# Reviewing a nanobody interface on a Streptomyces RelE-family toxin

The surface covered here is a compact patch of the target built from neighbouring strands, a helix and a few loop residues. It mixes greasy and aromatic side chains with acidic ones, and has arginines along one side. The target is a RelE-family toxin of a type II toxin-antitoxin system from Streptomyces; the binder is a nanobody that reaches it with its second and third binding loops, CDR2 and CDR3. Every structure and every verdict below comes from computation, and nothing has been measured at the bench.

Target sequence: MASTPRFTTTAQSALHALSPDVLQRYWTEIQSIAADPYGKGRPLRGIEDPYDRVLSFGDGWIRYSVRPLEEPEVLITDLDWYTL
Starting binder sequence: QVQLVESGGGSVQAGGSLRLSCAASGTTFSIKTYGWFRQAPGKEREGVAALKPEVDVPYYADSVKGRFTVSLDNAKNTVYLQMNSLKPEDTALYYCAATTTRGGGILRPEKYAYWGQGTQVTVSA

Folding the sequences together gives this model.
């Protein structure tokens, strides 16, 4: 279990652009990352750092990094959403 | 500027497989989404699959889920569409496309600014 996630300026801006319904979905997914930082998502392909990760879900994704401390620290670095 | 060149089209019997390639050149770091589209004679161009290269996240139209796979080779700046279990209704001219903009509509042709010339796929019964 991680401490409360932090957000880069890029991620904050992306969150502020979301509609309320989409934002609620993002908070649910961010909470799931904090609850299981190493089990959620996957390492970003093509990067040697196993702690630079992505979680994809339905119409969106979240990129985040995990600092592997005794209490892991999660930094949300970017996110985007889409309709098909 | 982005240039896209498709290859790998051809004729195949139903149930067969083909792999399409899309070689990207130019300012490829600016690409937010690659898309694969198809157009059958007399029909509108429709989205088939998309890939967000920055995070390597794929998306599919319902009609191709489980049969088609989109992937990216970053070293070659080449996007692939692996098409398995092909059906006659998959017959179309297939296009690779790219956009430099964020947001939704990734299976809508109007989202995309850059287009390849197309490669023909023909699936016979």
């Amino acid at each position: 279990m991680a401490s409360t996630p932090r957000f880069t300026t890029t991620a904050q801006s992306a969150l502020h652009a979301l509609s309320p319904d989409v934002l609620q979905r993002y908070w649910t997914e961010i909470q799931s990352i904090a609850a299981d930082p190493y089990g959620k998502g996957r390492p970003l392909r093509g990067i040697e750092d196993p702690y630079d990760r992505v979680l994809s879900f339905g119409d969106g994704w979240i990129r985040y990094s995990v600092r592997p401390l005794e209490e892991p620290e999660v930094l949300i670095t970017d996110l985007d959403w889409y309709t098909l | 500027q982005v240039q896209l060149v498709e290859s790998g089209g051809g004729s195949v019997q139903a149930g067969g497989s083909l792999r399409l390639s899309c070689a990207a050149s130019g300012t490829t770091f600016s690409i937010k989404t690659y898309g694969w589209f198809r157009q059958a004679p007399g029909k509108e161009r429709e989205g088939v699959a998309a890939l967000k290269p920055e995070v390597d996240v794929p998306y599919y139209a319902d009609s191709v889920k489980g049969r088609f796979t989109v992937s990216l080779d970053n070293a070659k700046n080449t996007v692939y569409l692996q098409m398995n279990s092909l059906k006659p209704e998959d017959t179309a001219l297939y296009y690779c496309a790219a956009t430099t903009t964020r947001g939704g509509g990734i299976l809508r042709p109007e989202k995309y600014a850059y287009w390849g010339q197309g490669t023909q796929v023909t699936v016979s019964a």

Residues are numbered sequentially along each chain. On the target, Trp61, Tyr82 and Leu84 offer hydrophobic surface, Asp78 and Asp80 supply negative charge, and Arg42, Arg45 and Arg63 supply positive charge. In the starting design, the binder's CDR2 residues Lys52, Val55, Asp56 and Tyr59 and its CDR3 residues Arg102, Gly105, Ile106 and Leu107 make most of the contacts. Each candidate is compared with the template, the leading design at that point.

## Glu54→Leu + Tyr59→Arg + Arg102→Met

This candidate is neither favored nor disfavored by the calculation, so the template stays. In CDR2, Glu54 sits near the target's Asp78, a like charge, while Leu54 rests on Leu44 and Trp61. Tyr59 gives up its hydrogen bond to Tyr82, and Arg59 forms a salt bridge with the target's Asp59. In CDR3, Met102 loses the salt bridges of Arg102 to Asp78 and Asp80. A plausible reading is that new greasy and charged contacts offset the lost ones, though the three edits cannot be separated.

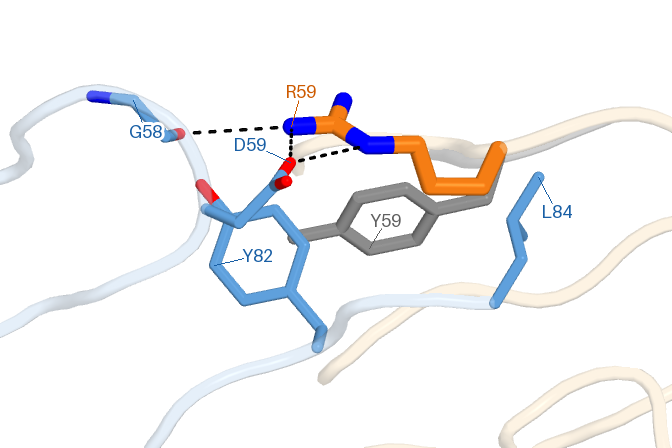
Tyr59→Arg, with the old side chain gray, the new one orange and the target's Gly58, Asp59, Tyr82 and Leu84 blue. Only one of the repeated predictions is pictured each time, with dashes for its possible hydrogen bonds; the text goes by what most predictions agree on, which may be fewer bonds.

## Val55→Ile + Gly105→Tyr

The calculation sees no real difference for this pair, and the template is kept. Val55, in CDR2, packs on the target's Leu44, Val54 and Trp61; Ile55 keeps these and adds Arg63, but its backbone hydrogen bond to Arg42 is gone. In CDR3, Tyr105 packs on Thr83 where Gly105 had paired with it through the backbone, and neighbouring Gly104 takes up that pairing. Ile is only slightly larger than Val and just as greasy, which probably explains why the pocket accepts it.

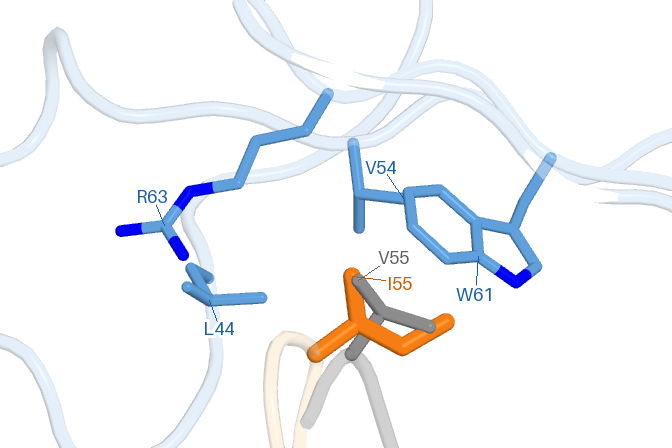
Val55→Ile beside the target's Leu44, Val54, Trp61 and Arg63.

## Arg108→Lys

Here too the result is level, and the template does not change. Position 108 lies at the edge of CDR3, where Arg108 only grazes the target's Leu84, and Lys108 does the same. The edit preserves the positive charge at a site with little contact, so a neutral result is what one would expect.

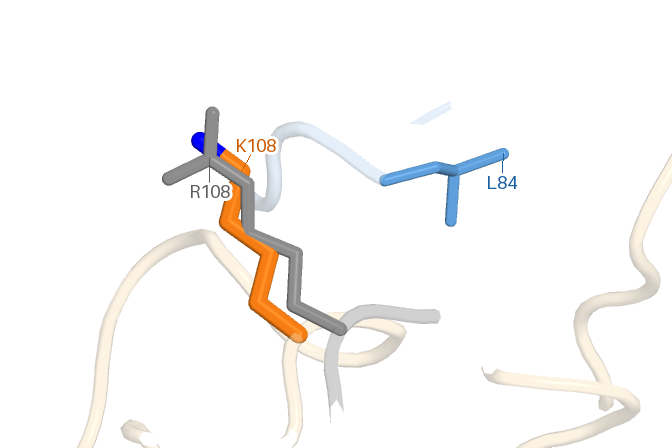
Arg108→Lys near the target's Leu84.

## Gly105→Asn

Calculated on its own, this edit is neither favored nor disfavored, and the template stands. Gly105 pairs with the target's Thr83 through the backbone. Asn105 retains a backbone hydrogen bond to Thr83, and its side chain adds one to the backbone of Leu84 as well as packing there. Gly104 also picks up backbone bonds to Thr83. The new contacts look useful, yet they bring no predicted gain, and the contact list does not say why.

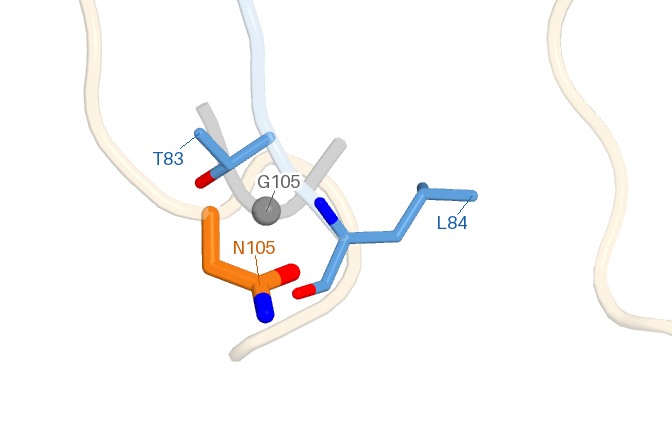
Gly105→Asn beside the target's Thr83 and Leu84.

## Leu107→Tyr

This single edit is strongly favored by the calculation and becomes the new template. Leu107, in CDR3, packs on the target's Leu84; Tyr107 packs on Thr83 instead. Changes also appear in CDR2, where Lys52 now packs on Asp80 and hydrogen-bonds to the backbone of Trp81, while Tyr59 loses its hydrogen bond to Tyr82. The benefit may therefore be partly indirect, through the better-placed Lys52, but the contacts do not fully account for its size.

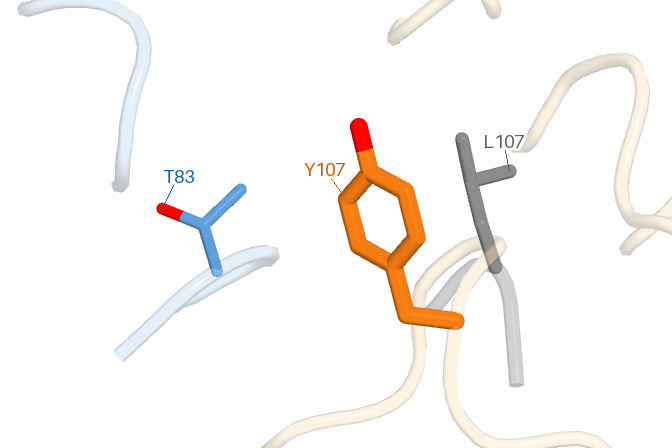
Leu107→Tyr with the target's Thr83, the old binder laid onto the new pose.

## Arg102→Tyr

The calculation strongly disfavors this edit, and the template holds. Arg102 reaches from CDR3 to form a salt bridge with the target's Asp78, hydrogen-bond to the backbone of Leu79 and pack on Ala14, Asp80 and Trp81. With Tyr102, the model settles on no reliable placement, so there are no new contacts to interpret. Losing a positive charge beside acidic residues is the likely cost, although the earlier combination containing Met102 shows that such a loss is not always penalized.

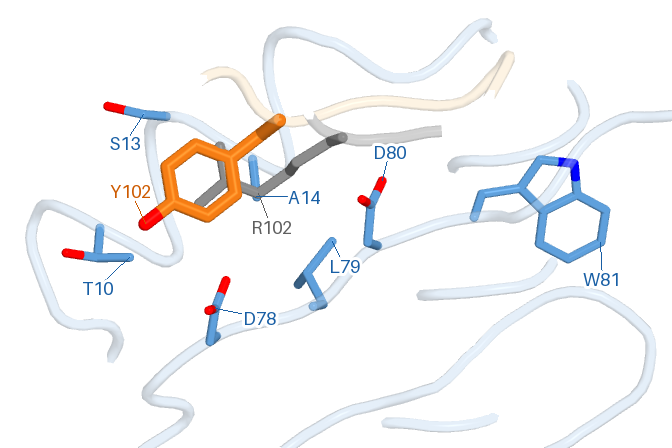
Arg102→Tyr among the target's Thr10, Ser13, Ala14, Asp78, Leu79, Asp80 and Trp81.

## Leu51→Glu + Glu54→Gln + Tyr59→Phe

Strongly disfavored by the calculation, this candidate is set aside and the template remains. All three edits lie in CDR2. Glu51 touches the target's Tyr82 as lightly as Leu51 did. Gln54 loses the salt bridge of Glu54 to Arg63, keeping only a backbone hydrogen bond there, and Phe59 still packs on Tyr82 but no longer on Thr83. Lys52 also loses its backbone-directed bonds to Trp81 and Tyr82. Adding negative charge near an acidic patch may hurt, but no single edit can be blamed.

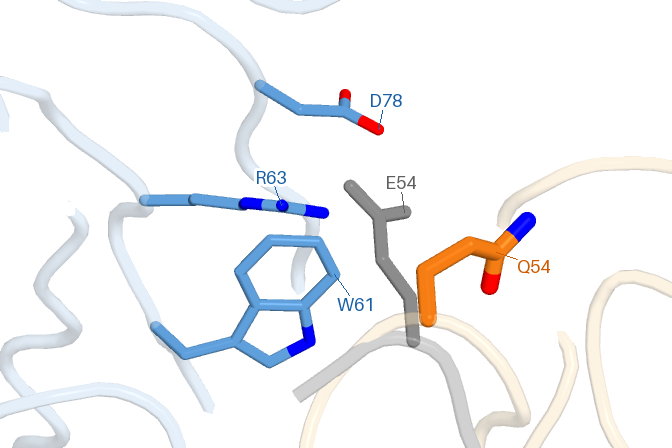
Glu54→Gln with the target's Trp61, Arg63 and Asp78.

## Val55→Ser

This lone edit is strongly disfavored by the calculation, so the template is unchanged. Val55 packs on the target's Leu44, Val54, Trp61 and Arg63. Ser55 keeps the backbone hydrogen bond to Arg42 and gains a hydrogen bond to Trp61, but drops its contacts with Leu44 and Arg63. The probable reason is that a small polar side chain fills a greasy site poorly, and one extra hydrogen bond does not make up for it.

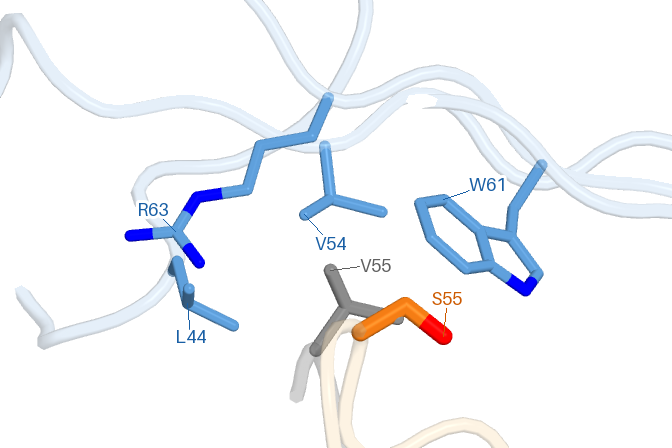
Val55→Ser beside the target's Leu44, Val54, Trp61 and Arg63.

## Lys52→Phe

The outcome is even: the calculation neither favors nor disfavors the edit, and the template carries on. Lys52, in CDR2, packs on the target's Trp61, Asp80 and Tyr82 and forms a salt bridge with Asp80. Phe52 packs on the same three residues but gives up the salt bridge and the hydrogen bonds to Trp81 and Tyr82. It seems that aromatic contact with Trp61 and Tyr82 can stand in for the lost charge pairing.

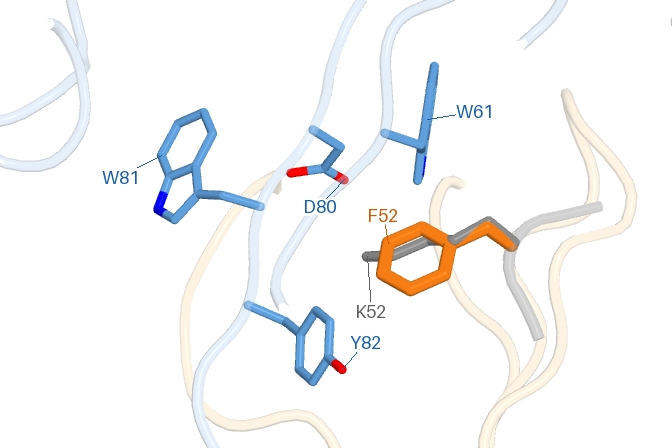
Lys52→Phe with the target's Trp61, Asp80, Trp81 and Tyr82.

## Ala50→Thr + Pro58→Ala + Gly105→Leu

The calculation disfavors this trio by a plain margin, and the template stays in place. In CDR2, Ala50 packs on the target's Tyr82 while Thr50 finds no lasting contact, and position 58 is marginal either way. In CDR3, Leu105 gains packing on Tyr82 and Thr83. Meanwhile Lys52 loses its salt bridge with Asp80 and its bond to the backbone of Trp81. Those losses plausibly outweigh the greasy gain, but the edits were not tested apart.

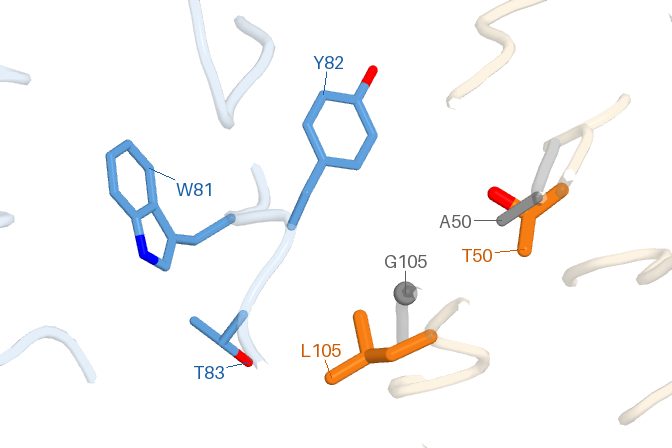
Ala50→Thr and Gly105→Leu near the target's Trp81, Tyr82 and Thr83.

## Val55→Phe + Tyr59→Leu + Gly103→Trp

This candidate is strongly disfavored by the calculation, leaving the template as it is. Val55 and Tyr59 anchor CDR2 on the target's Trp61 and Tyr82, and Gly103 in CDR3 makes a backbone hydrogen bond to Asp80. With all three replaced, the model gives no trustworthy placement for any of them. Phe55 and Trp103 are much bulkier than the residues they replace, so crowding is a reasonable suspicion, but the culprit cannot be singled out.

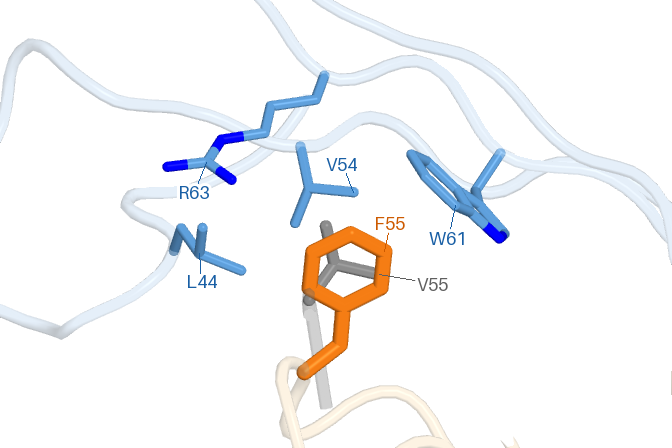
Val55→Phe with the target's Leu44, Val54, Trp61 and Arg63.

## Leu51→His

Made alone, this edit is disfavored by the calculation, and the template is retained. Leu51 only brushes the target's Tyr82, and His51 has no stable contact at all. The wider effect is on its CDR2 neighbours: Ala50 loses Tyr82, and Lys52 loses its packing on Asp80 and its bond to the backbone of Trp81. A more polar side chain may suit this position less well than Leu, even though it is hardly in contact.

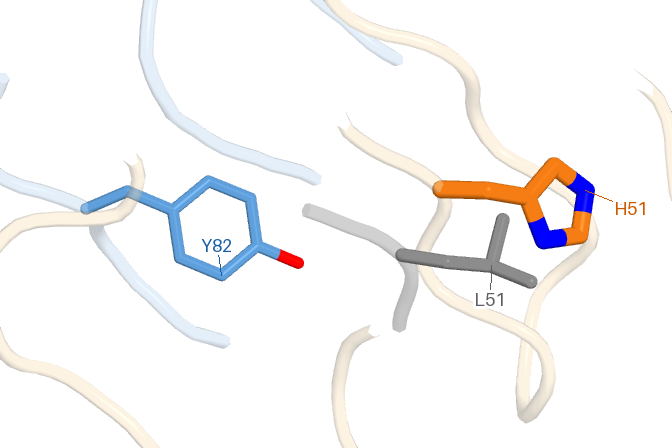
Leu51→His beside the target's Tyr82.

## Lys52→Phe + Glu54→Ala + Val57→Ile

This CDR2 combination is favored by the calculation and becomes the new template. Phe52 again packs on the target's Trp61, Asp80 and Tyr82. Ala54 gives up the salt bridge to Arg63 but also removes a negative charge close to Asp78, and Ile57 packs on Trp61. Since Phe52 alone came out level, the improvement appears to need at least one of the other edits. Relief of the repulsion near Asp78 is a plausible contributor, though not an isolated one.

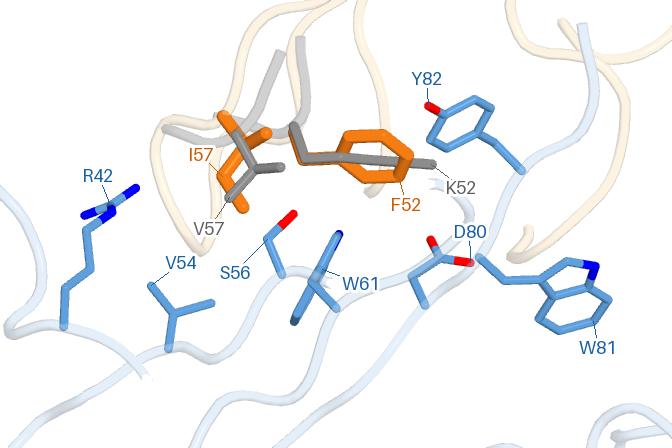
Lys52→Phe and Val57→Ile among the target's Arg42, Val54, Ser56, Trp61, Asp80, Trp81 and Tyr82.

## Ile57→Val

Against the new template, this edit is strongly disfavored by the calculation and is not carried forward. Ile57 packs on the target's Trp61, whereas Val57 packs on Ser56 instead. The smaller side chain probably gives less greasy contact with the tryptophan. Asp56 gains a backbone hydrogen bond to Arg42, which does not rescue the prediction.

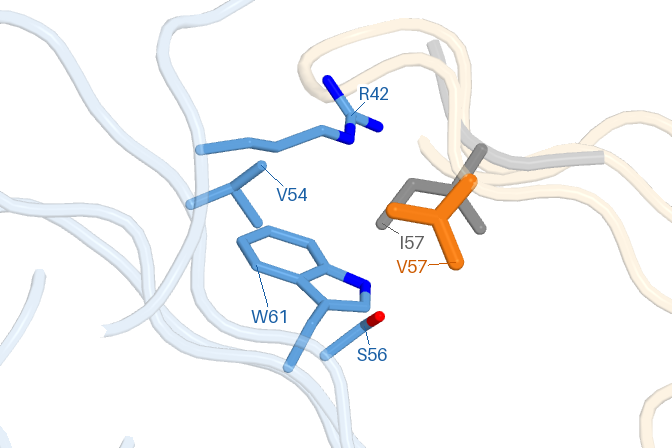
Ile57→Val with the target's Arg42, Val54, Ser56 and Trp61.

## Ile57→Val + Tyr107→Leu

With the CDR3 edit added, the candidate is favored by the calculation and takes over as the template. Val57 now packs on both Trp61 and Tyr82 of the target, and Val55 and Asp56 each make a backbone hydrogen bond to Arg42. Leu107 itself has no steady contact, whereas Tyr107 packed on Leu84. Because Val57 alone fared badly, Leu107 must make the difference in this background. Its smaller size may let CDR2 settle better, an indirect effect that the contacts suggest but do not prove.

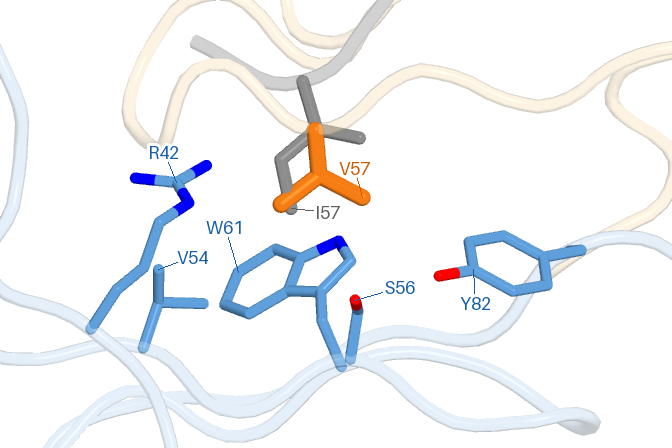
Ile57→Val with the target's Arg42, Val54, Ser56, Trp61 and Tyr82.

## Arg102→Thr + Gly104→Phe

The calculation strongly disfavors this CDR3 pair, and the template is kept. Arg102 holds a salt bridge with the target's Asp78 and a hydrogen bond to the backbone of Leu79; Thr102 has no lasting contact. Phe104 gains packing on Thr83, but Phe52 loses Asp80 and Val57 loses Tyr82. The missing positive charge is a likely part of the cost, with the share due to Phe104 unknown.

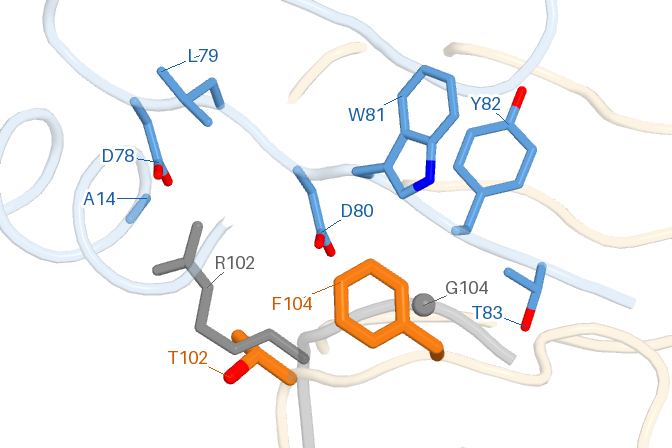
Arg102→Thr and Gly104→Phe among the target's Ala14, Asp78, Leu79, Asp80, Trp81, Tyr82 and Thr83.

## Gly104→Ser + Ile106→Leu

Modest as they look, these edits are together strongly disfavored by the calculation, and the template stays. Ser104 makes only glancing contact, as Gly104 did. Ile106 pairs through its backbone with the target's Tyr82; Leu106 pairs with Thr83 instead and packs on Tyr82 and Leu84. Val57 and Tyr59 lose contacts with Tyr82 and Thr83 respectively. The contacts show CDR3 shifting along the strand, but not which edit causes it or why the penalty is so large.

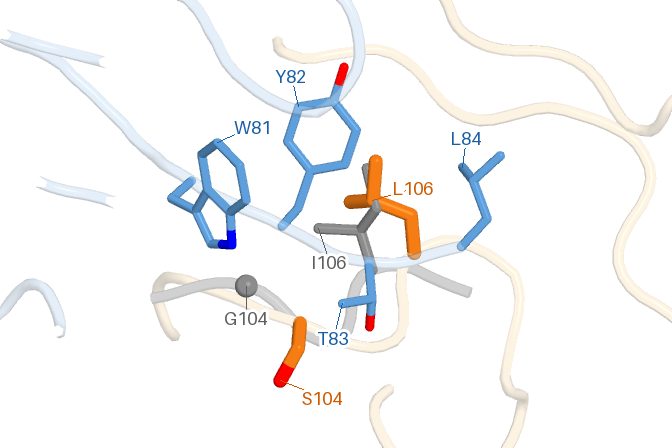
Gly104→Ser and Ile106→Leu near the target's Trp81, Tyr82, Thr83 and Leu84.

## Val57→Leu + Arg102→Leu

This pair is strongly disfavored by the calculation, so the template does not move. In CDR2, Leu57 packs on the target's Ser56 and Trp61 but loses Tyr82. In CDR3, Leu102 merely grazes Leu79 and Asp80, without the salt bridge to Asp78 that Arg102 provides. A greasy, uncharged side chain is probably a poor match for that acidic spot, though Leu57 may share the blame.

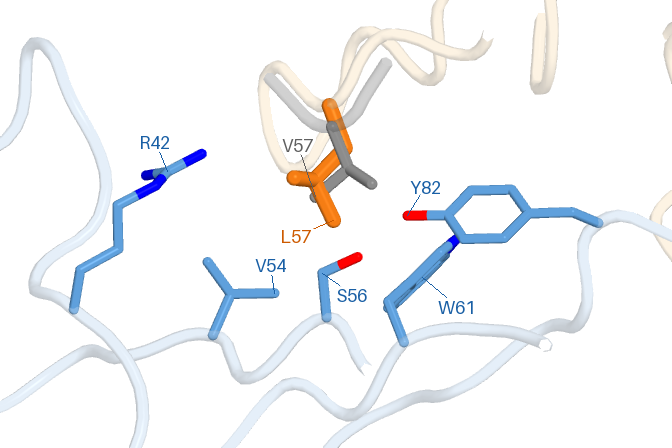
Val57→Leu with the target's Arg42, Val54, Ser56, Trp61 and Tyr82.

## Tyr59→Trp

Tested alone, this edit is strongly disfavored by the calculation, and the template is retained. Tyr59, in CDR2, packs on the target's Tyr82 and Thr83. Trp59 stays on Tyr82 but trades Thr83 for Gly58 and Leu84. Val57 loses Tyr82, and Gly105 loses its backbone pairing with the same residue. Trp is aromatic too, so its extra bulk is the likelier source of trouble.

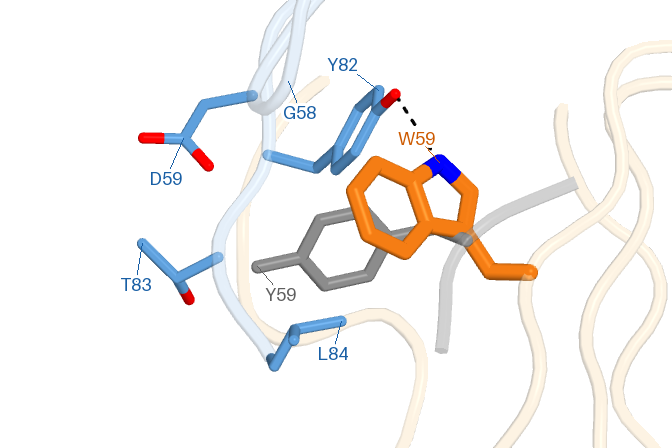
Tyr59→Trp beside the target's Gly58, Asp59, Tyr82, Thr83 and Leu84.

## The leading design

The overall best is the template formed by Ile57→Val + Tyr107→Leu. Positions 57 and 107 are back to their starting residues, so it differs from the starting design only by Lys52→Phe and Glu54→Ala, and the calculation strongly favors it over that start.

Final binder sequence: QVQLVESGGGSVQAGGSLRLSCAASGTTFSIKTYGWFRQAPGKEREGVAALFPAVDVPYYADSVKGRFTVSLDNAKNTVYLQMNSLKPEDTALYYCAATTTRGGGILRPEKYAYWGQGTQVTVSA

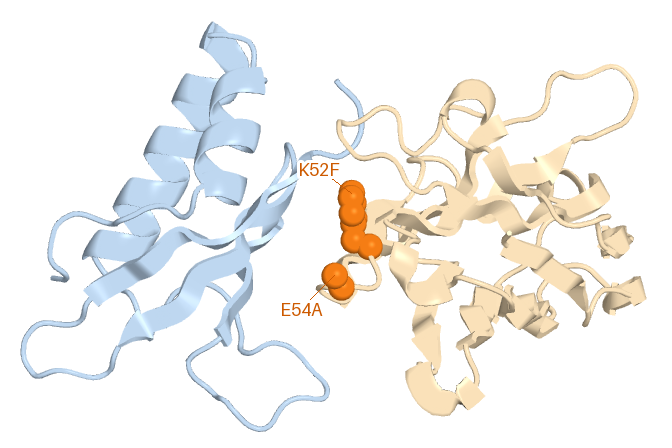
The whole final complex, target pale blue and binder pale orange, with the side chains that differ from the start, Phe52 and Ala54, as orange spheres.

## What this target wants from a binder

The predictions favor a CDR2 that lays greasy and aromatic side chains over the target's Trp61 and Tyr82. At 55, a medium-sized aliphatic residue suits best: Val works, Ile is tolerated in combination, Ser is strongly disfavored, and Phe fails in company. At 59, Tyr is the safe choice, since Trp fails alone and no replacement improves a design. At 52, Phe can replace Lys without loss, and it features in the leading design.

At 54, the predictions favor avoiding a negative charge near Asp78, with Ala the best supported choice. That support comes from a combination, and neutral Leu and Gln brought no gain in theirs. In CDR3, Arg102 is worth keeping for Asp78: Tyr fails alone, Thr and Leu fail in pairs, and only Met, in a mixed candidate, breaks even. Gly103, Gly104 and Ile106 are best left alone, although their edits were never tested singly. Gly105 tolerates Asn, and Arg108 tolerates Lys.

Positions 57 and 107 must be judged together with their surroundings. Tyr107 helps when Lys52 and Glu54 are present, yet Leu107 is better beside Phe52, Ala54 and Val57. An edit that wins in one background deserves retesting after its neighbours change. Even residues with little direct contact, such as Leu51, can matter, and the predictions give no reason to make it polar.